Sequence changes at a nanobody interface with a MoaD/ThiS family protein

The target is a MoaD/ThiS family protein from a Planctomycetaceae bacterium, and the binder is a nanobody of 123 residues.

Target sequence: MSITVEFFGLARKRAGVASIEIDAHTIGTAFDVLESLLPKWADACLDDGHLKRSFLANVNSRTFVNDRNQPLQDGDHLLILAADVGG
Starting nanobody sequence: QVQLQESGGGLVQAGGSLRLSCTTSGLTLRSDILSWFRQAPGEEREFVGAIDISDGKKDYADSVKGRFTISRDNAKNTFYLQMNSLKTEDTAVYYCAAVQLSDDDTREYDDYWGQGTQVTVSS

Folding the sequences together gives this model.
């Protein structure tokens, strides 16, 4: 199952890429995979497997999500939003 | 009772400018971020930009960087999207969205969306 993760603001700066495709079935699995692949992103954006307060996750530009158990479908577009591009 | 309402859409020629407003009411906003999205006919909805409500920092999608600016009215619960150097591909319904964390604020979002305002850019 493949999803696309797209990063904005500080999340994008710390990820070092605009987007990445990963295999994940839930939001929580997606964060765990991203932590493994993009540790600088995880250090900036995650606290104990959850997004820090300054970041939001959105699925398919439709639904903001914060539940690690939220299911994902093949082809989903997970946006990691932040309002700060960094200094 | 929480409401978001977009306004300011309309018809504009390519190269022109338009300013959209998002008025919030009934909101005890706990989210740090207010976002703008858009959806063109036959297309998926896409992210346009966001503002961190607490400190005013902003980010934008690559397709609009340098042309669009988000701002906030100091005295009011109104957020703006200033759109300059408009292109025909900017034609879409524009939505504002805000997130309010639940009472146990680390676990769930309640998200709020406006009804949308149409922007049409003619060549």
């Amino acid at each position: 199952m493949s999803i696309t993760v797209e990063f904005f603001g500080l999340a994008r700066k710390r990820a070092g890429v605009a987007s990445i495709e990963i295999d994940a079935h839930t939001i929580g699995t997606a964060f765990d995979v991203l932590e493994s692949l993009l540790p600088k992103w995880a250090d900036a954006c995650l606290d104990d497997g959850h997004l820090k307060r300054s970041f939001l996750a959105n699925v398919n530009s439709r639904t903001f999500v914060n539940d690690r158990n939220q299911p994902l479908q093949d082809g989903d577009h997970l946006l990691i939003l932040a309002a700060d591009v960094g200094g | 009772q929480v409401q978001l309402q977009e306004s300011g859409g309309g018809l504009v020629q390519a190269g022109g400018s338009l300013r959209l407003s998002c008025t919030t009411s009934g909101l005890t906003l706990r989210s740090d971020i207010l976002s703008w999205f858009r959806q063109a006919p036959g297309e998926e909805r896409e992210f346009v930009g966001a503002i961190d409500i607490s400190d005013g920092k902003k980010d934008y999608a690559d397709s609009v960087k340098g042309r669009f600016t988000i701002s906030r009215d100091n005295a009011k619960n109104t957020f703006y999207l200033q759109m300059n150097s408009l292109k025909t591909e900017d034609t879409a319904v524009y939505y504002c969205a805000a997130v309010q964390l639940s009472d146990d604020d680390t676990r769930e979002y309640d998200d709020y969306w406006g009804q949308g305002t149409q922007v049409t850019v003619s060549s």

Residues are numbered sequentially along each chain, not by an antibody scheme. All structures and outcomes described here come from computation; no binding has been measured. The site on the target is centred on hydrophobic strand residues, among them Phe8, Leu56, Phe64 and Leu81. Around them lie the basic residues Arg12, Arg53 and Arg62 and a loop containing Ala83, Asp84 and Val85. In the starting model, the binder's Ile33, Val99 and Tyr109 pack against Leu56, and the latter two also reach Phe64. Binder Asp59 hydrogen-bonds to the backbone of target Gly9, and binder Asp62 forms a salt bridge with target Arg12. Each variant below is built on the incumbent, the best design at that point, which is at first the starting nanobody.

The first variant carries Asp32→Glu in CDR1. Versus the incumbent, it is probably an equally good binder, and the incumbent stays. Asp32 lies at the edge of the interface, only just within reach of target Arg53, and Glu32 is placed no closer. The substitution preserves the negative charge, which may be why little changes.

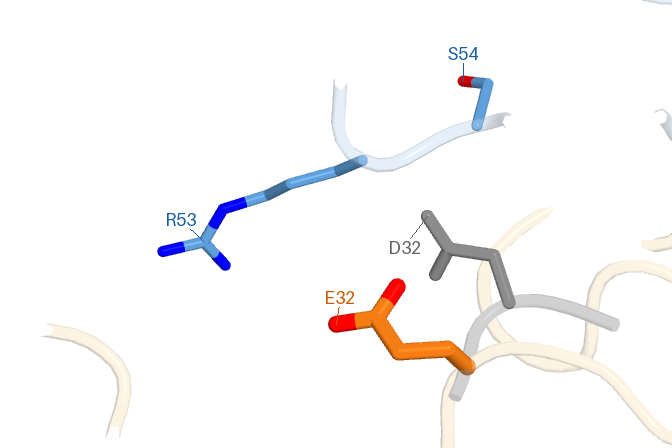
Asp32→Glu in the binder, with the old side chain in gray, the new one in orange and target residues Arg53 and Ser54 in blue. The close-ups each come from a single predicted structure, whose polar contacts are dashed; the discussion ignores those that don't recur across predictions.

The next variant combines Ser35→Tyr + Tyr109→Glu. The predicted effect on target engagement is a large reduction, and neither substitution is kept. Ser35 makes only marginal contact with target Phe64 and Leu81, whereas Tyr109 packs on Leu56, Phe64, Val65 and Asn66. The model finds no reliable placement for the variant, so its new contacts cannot be read. A charged Glu109 would probably suit this largely hydrophobic patch poorly, but the larger Tyr35 may contribute equally.

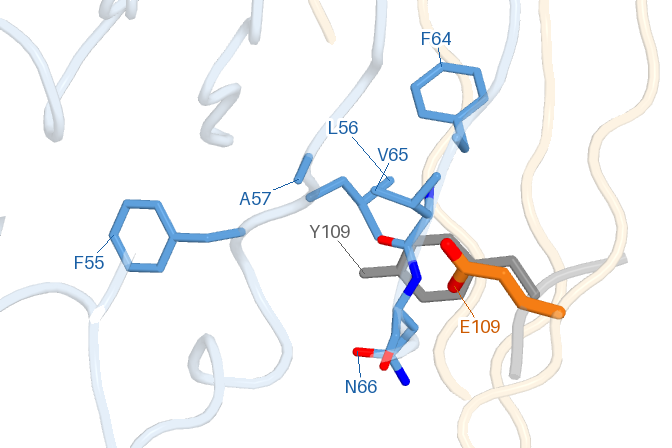
Tyr109→Glu in the binder, shown near target residues Leu56, Phe64, Val65 and Asn66.

Asp59→Gly, in CDR2, is tested alone. It is predicted to be destabilizing for binding, and the incumbent is retained. Asp59 packs on target Gly9 and hydrogen-bonds to its backbone. Glycine has no side chain with which to do either, a plausible reason for the loss, although the variant's own pose is uncertain.

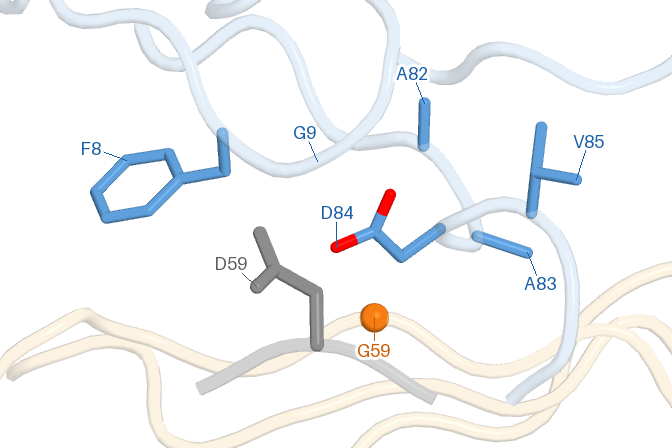
Asp59→Gly in the binder, shown near target residues Phe8, Gly9 and Ala82 to Val85.

Val99→Leu + Arg107→Gln, both in CDR3, are assessed together. The variant is predicted to underperform the incumbent by a wide margin and is set aside. Val99 packs on target Leu56 and Phe64, while Arg107 only grazes Asn66. Without a dependable pose for the variant, the contacts do not explain the result; the bulkier Leu99 may crowd its surroundings, but the two substitutions cannot be separated.

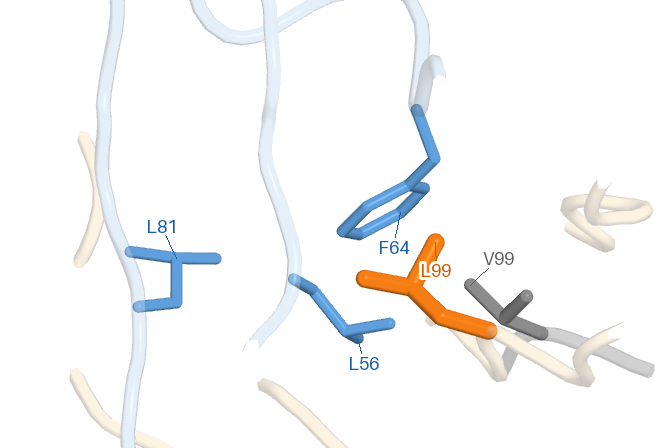
Val99→Leu in the binder, with the variant laid onto the earlier design's pose near target residues Leu56, Phe64 and Leu81.

The following substitution is Asp111→Gln, near the end of CDR3. Assuming the binder acquires it, the complex with the target is predicted to be more stable, and this variant becomes the incumbent. Asp111 packs on target Phe64. Gln111 keeps that packing and adds a hydrogen bond from its side chain to the Phe64 backbone. Exchanging a charge for a neutral polar group probably suits this spot beside an aromatic residue.

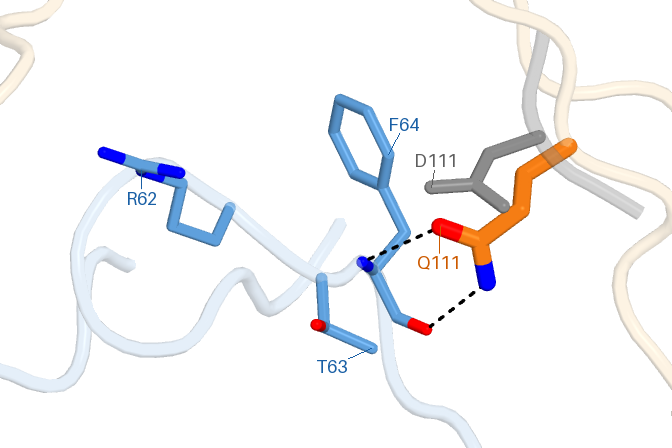
Asp111→Gln in the binder, shown near target residues Arg62, Thr63 and Phe64.

Ser31→Val + Ile51→Val come next. Versus the incumbent, this variant is probably an equally good binder, and it is not carried forward. Residue 31 has no steady contact with the target before or after the change, and Ile51 gives up only a marginal approach to Ala83. Binder Leu101 gains packing on target Leu56, without a predicted benefit overall. The small part both positions play at the interface fits the outcome.

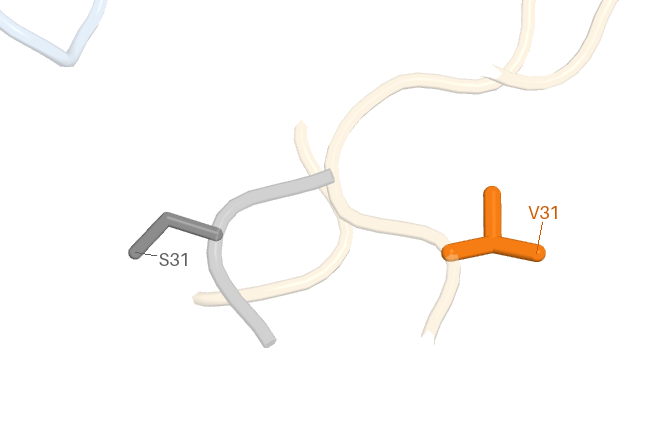
Ser31→Val in the binder, with the old binder laid onto the new pose and no target residue close enough to be drawn.

A triple variant carries Ser31→Gln + Lys57→Leu + Asp59→Leu. Its predicted effect on target engagement is negligible, and the incumbent stays. Gln31 hydrogen-bonds to target Arg53. Lys57 gives up packing and a salt bridge with Asp84, and Leu57 packs on Ala83 and Val85 instead. Leu59 loses the Gly9 contacts of Asp59 but covers Phe8, Ala82 and Ala83. Hydrophobic contact may therefore offset the lost polar interactions.

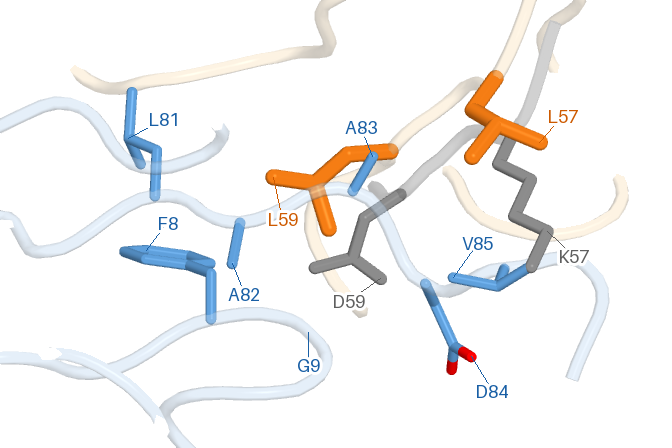
Asp59→Leu and Lys57→Leu in the binder, shown near target residues Phe8, Gly9 and Ala82 to Val85.

Ile33→Glu + Asp59→Ile are then introduced together. The pair is predicted to be strongly destabilizing for binding, and it is dropped. Ile33 packs on target Leu56, and Asp59 holds its contacts with Gly9. No trustworthy pose emerges for the variant. A charged Glu33 facing Leu56 is a likely source of trouble, though Ile59 cannot be excluded.

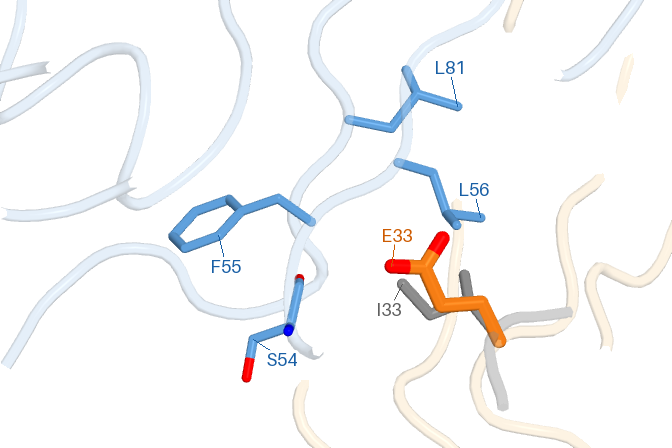
Ile33→Glu in the binder, with the variant laid onto the earlier design's pose near target residues Leu56 and Leu81.

The next variant carries Ile33→Gln + Asp52→Ile. It is predicted to outperform the incumbent by a wide margin and replaces it. Gln33 still packs on target Leu56, as Ile33 did, and its side chain also hydrogen-bonds to the backbone of Ala82. Asp52 scarcely meets Ala83, whereas Ile52 packs on Ala82, Ala83 and Asp84. Elsewhere, binder Ser54 hydrogen-bonds to Asp84 and binder Asp104 pairs with Arg53, while Tyr109 loses its packing on Phe64 and Val65. The new polar and hydrophobic contacts together probably account for the gain, but their shares are unknown.

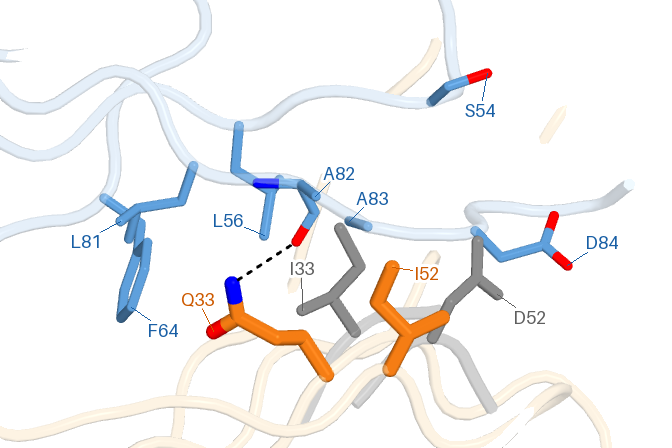
Ile33→Gln and Asp52→Ile in the binder, shown near target residues Leu56, Ala82, Ala83 and Asp84.

Ile52→Phe + Asp104→Gln + Tyr109→Leu follow. Assuming the binder acquires all three, the complex is predicted to be less stable, and the incumbent is kept. Phe52 loses the packing on target Asp84, and Gln104 loses the salt bridge with Arg53. Tyr109 packs on Leu56 and Val85; Leu109 turns to Phe64, Val65 and Asn66. Gln33 also loses its hydrogen bond to Ala82. These losses fit the decline, but no single substitution can be blamed.

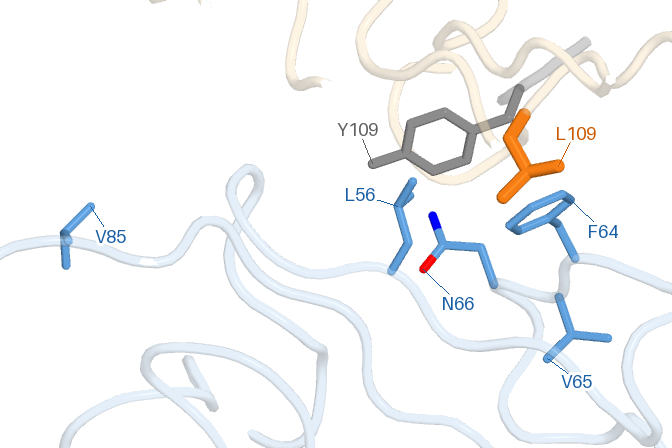
Tyr109→Leu in the binder, shown near target residues Leu56, Phe64, Val65, Asn66 and Val85.

Lys58→Ala + Asp103→Pro + Tyr109→Phe form the next variant. Versus the incumbent, it is probably the stronger binder, and all three substitutions are carried forward. Residues 58 and 103 have no steady target contact in either design. Phe109 packs on Leu56, Phe64, Val65 and Asn66, giving up Val85. The variant also loses the hydrogen bond of Asp59 to Gly9 and the salt bridge of Asp104 with Arg53, while Arg107 gains a salt bridge with Asp47. Broader aromatic contact at 109 is a reasonable explanation, though not an isolated one.

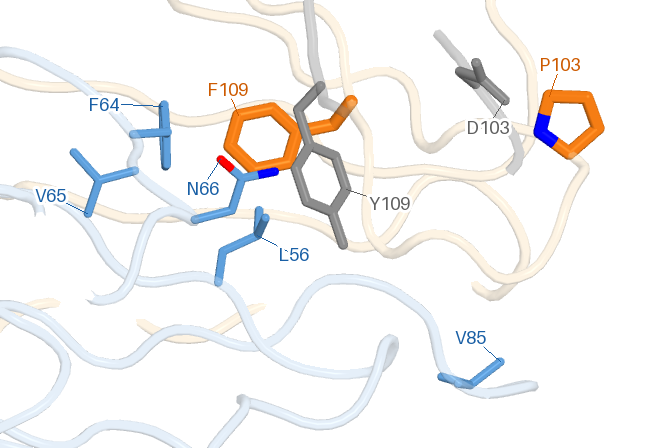
Tyr109→Phe and Asp103→Pro in the binder, shown near target residues Leu56, Phe64, Val65, Asn66 and Val85.

Arg107→Lys + Phe109→Trp are tested together. The predicted effect on target engagement is a reduction, and the incumbent stays. Trp109 packs on the same four target residues as Phe109. Arg107 has a salt bridge with Asp47, packing on His50 and a side-chain hydrogen bond to the Leu51 backbone; Lys107 keeps only the hydrogen bond made by its own backbone to Asn66. The lost side-chain contacts may explain the decline, but the larger Trp109 could also matter.

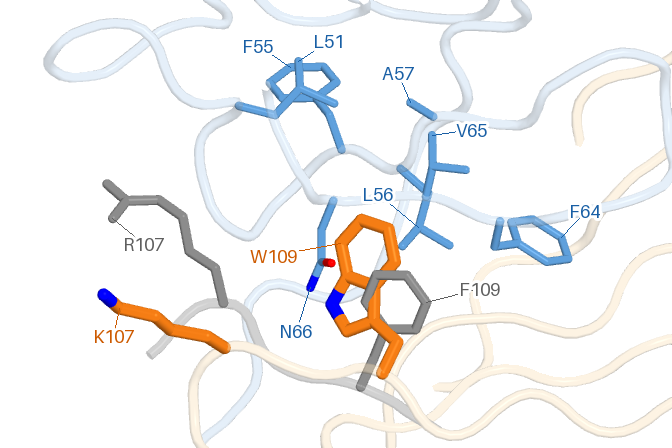
Phe109→Trp and Arg107→Lys in the binder, shown near target residues Leu51, Leu56, Phe64, Val65 and Asn66.

Arg107→Tyr is examined alone. It is predicted to be neutral for binding, so Arg107 remains. Tyr107 loses the salt bridge with target Asp47 and the hydrogen bond to Leu51, yet it still packs on His50 and keeps the backbone hydrogen bond to Asn66. The retained contact of an aromatic side chain with His50 may compensate for the lost charge.

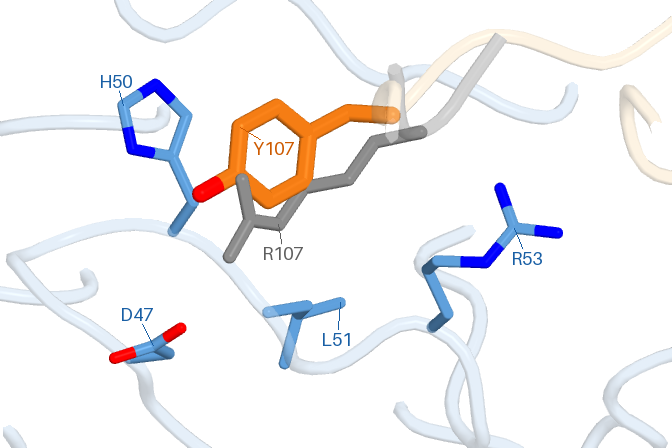
Arg107→Tyr in the binder, shown near target residues Asp47, His50, Leu51 and Arg53.

Gln33→Ile + Asp105→Glu come next. The variant is predicted to underperform the incumbent and is not adopted. Gln33 packs on target Leu56 and Ala83 and hydrogen-bonds to the Ala82 backbone; Ile33 keeps only the packing on Leu56. Residue 105 stays at the margin of Arg53 in both designs. The loss of the hydrogen bond, which an aliphatic side chain cannot make, is the likelier cause, despite a regained bond between Asp59 and Gly9.

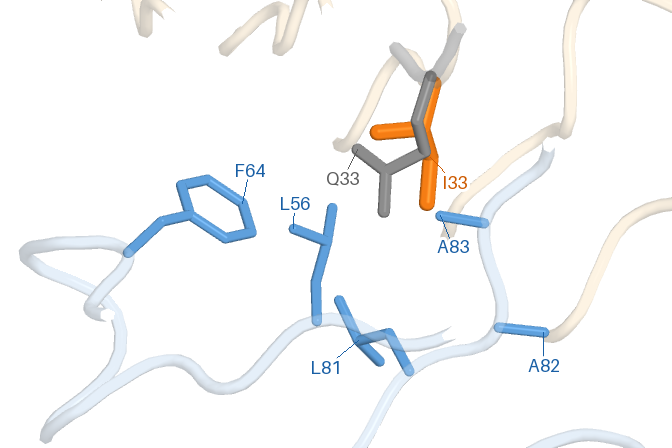
Gln33→Ile in the binder, shown near target residues Leu56, Ala82 and Ala83.

Asp55→Leu + Asp59→Met + Val99→Trp are combined in the next variant. Assuming the binder acquires them, the complex is predicted to be far less stable, and none is kept. In the incumbent, Asp55 packs on target Val85, Asp59 on Phe8, and Val99 on Leu56 and Phe64. The variant has no interpretable pose. The much larger Trp99 may not fit where Val99 sits, but the contacts cannot settle the matter.

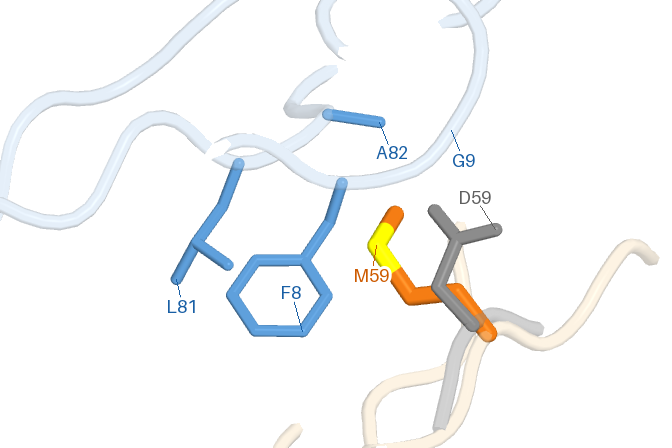
Asp59→Met in the binder, with the variant laid onto the earlier design's pose near target residues Phe8, Gly9, Leu81 and Ala82.

Ser31→Val + Thr106→Asp are then assessed. Versus the incumbent, this variant is probably the stronger binder, and it takes over as the incumbent. Residue 31 again makes no steady contact. Thr106 barely reaches target Arg53, whereas Asp106 packs on it and forms a salt bridge. Leu101 gains packing on Arg53 and Ala83, while Arg107 loses its salt bridge with Asp47. The pairing of opposite charges at 106 is the most likely source of the gain.

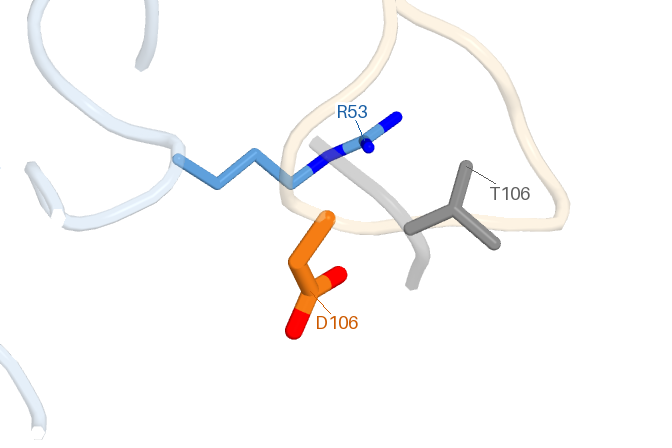
Thr106→Asp in the binder, shown near target residue Arg53.

Val99→Met + Leu101→Trp are introduced together in CDR3. The predicted effect on target engagement is a reduction, and both substitutions are rejected. Val99 packs on target Leu56 and Phe64, but Met99 reaches only Leu56. Leu101 packs on Arg53, Ala83 and Asp84; Trp101 keeps Arg53 and adds a hydrogen bond to the Asp84 backbone. Gln33 also loses its packing on Leu56 and Ala83. The larger side chains may disturb a well-packed region, though their effects cannot be separated.

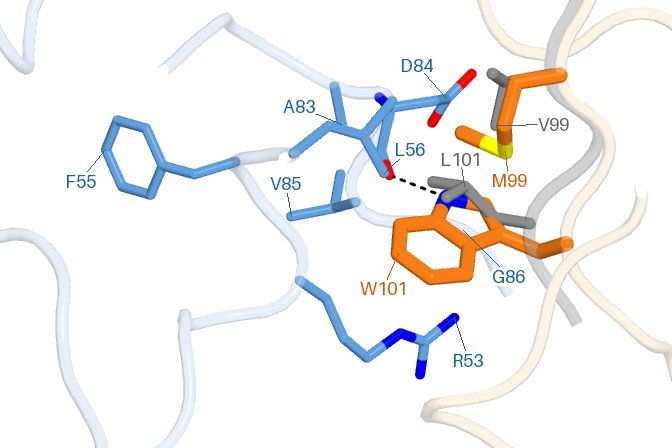
Leu101→Trp and Val99→Met in the binder, shown near target residues Arg53, Leu56, Ala83 and Asp84.

The overall best design is therefore the variant that introduced Ser31→Val + Thr106→Asp, and it is predicted to bind far better than the starting nanobody. It also carries Ile33→Gln, Asp52→Ile, Lys58→Ala, Asp103→Pro, Tyr109→Phe and Asp111→Gln.

Final nanobody sequence: QVQLQESGGGLVQAGGSLRLSCTTSGLTLRVDQLSWFRQAPGEEREFVGAIIISDGKADYADSVKGRFTISRDNAKNTFYLQMNSLKTEDTAVYYCAAVQLSPDDDREFDQYWGQGTQVTVSS

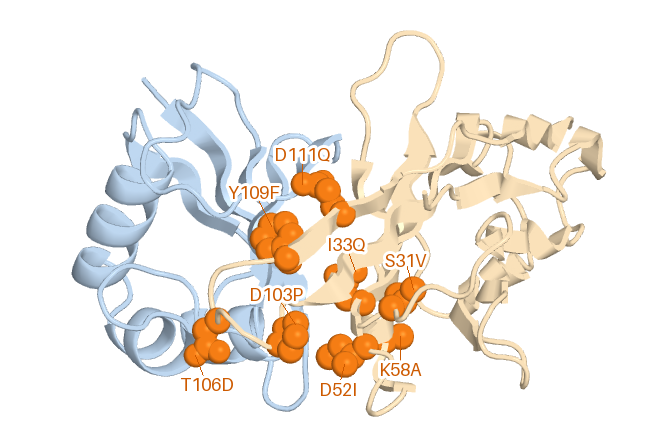
The whole final complex, with the target in pale blue, the binder in pale orange and the side chains that differ from the start as orange spheres.

Taken together, the predictions favor a binder that covers the target's hydrophobic strands while satisfying the polar groups around them. At position 33, Gln is favored because it combines packing on Leu56 with a hydrogen bond to the Ala82 backbone; Ile and Glu both appear in weaker variants, each with a second substitution. Position 52 favors Ile against Ala82, Ala83 and Asp84. Position 99 favors a compact Val, since Leu, Trp and Met all occur in variants predicted to be weaker, though never alone. Position 109 favors an aromatic residue, with Phe preferred. Trp there is doubtful, and Leu and Glu fare poorly in combination. At position 111, tested in isolation, neutral Gln is favored over Asp beside Phe64.

Around this core, an acid at position 106 suits Arg53, and the unvaried Asp62 pairs with Arg12. Position 107 tolerates Arg or Tyr, both of which contact His50. Position 59 is less clear: losing the side chain altogether is unfavorable, yet Leu is tolerated alongside other changes. The predictions advise against placing a negative charge opposite Leu56, enlarging residue 99, or removing side chains that meet the target's backbone.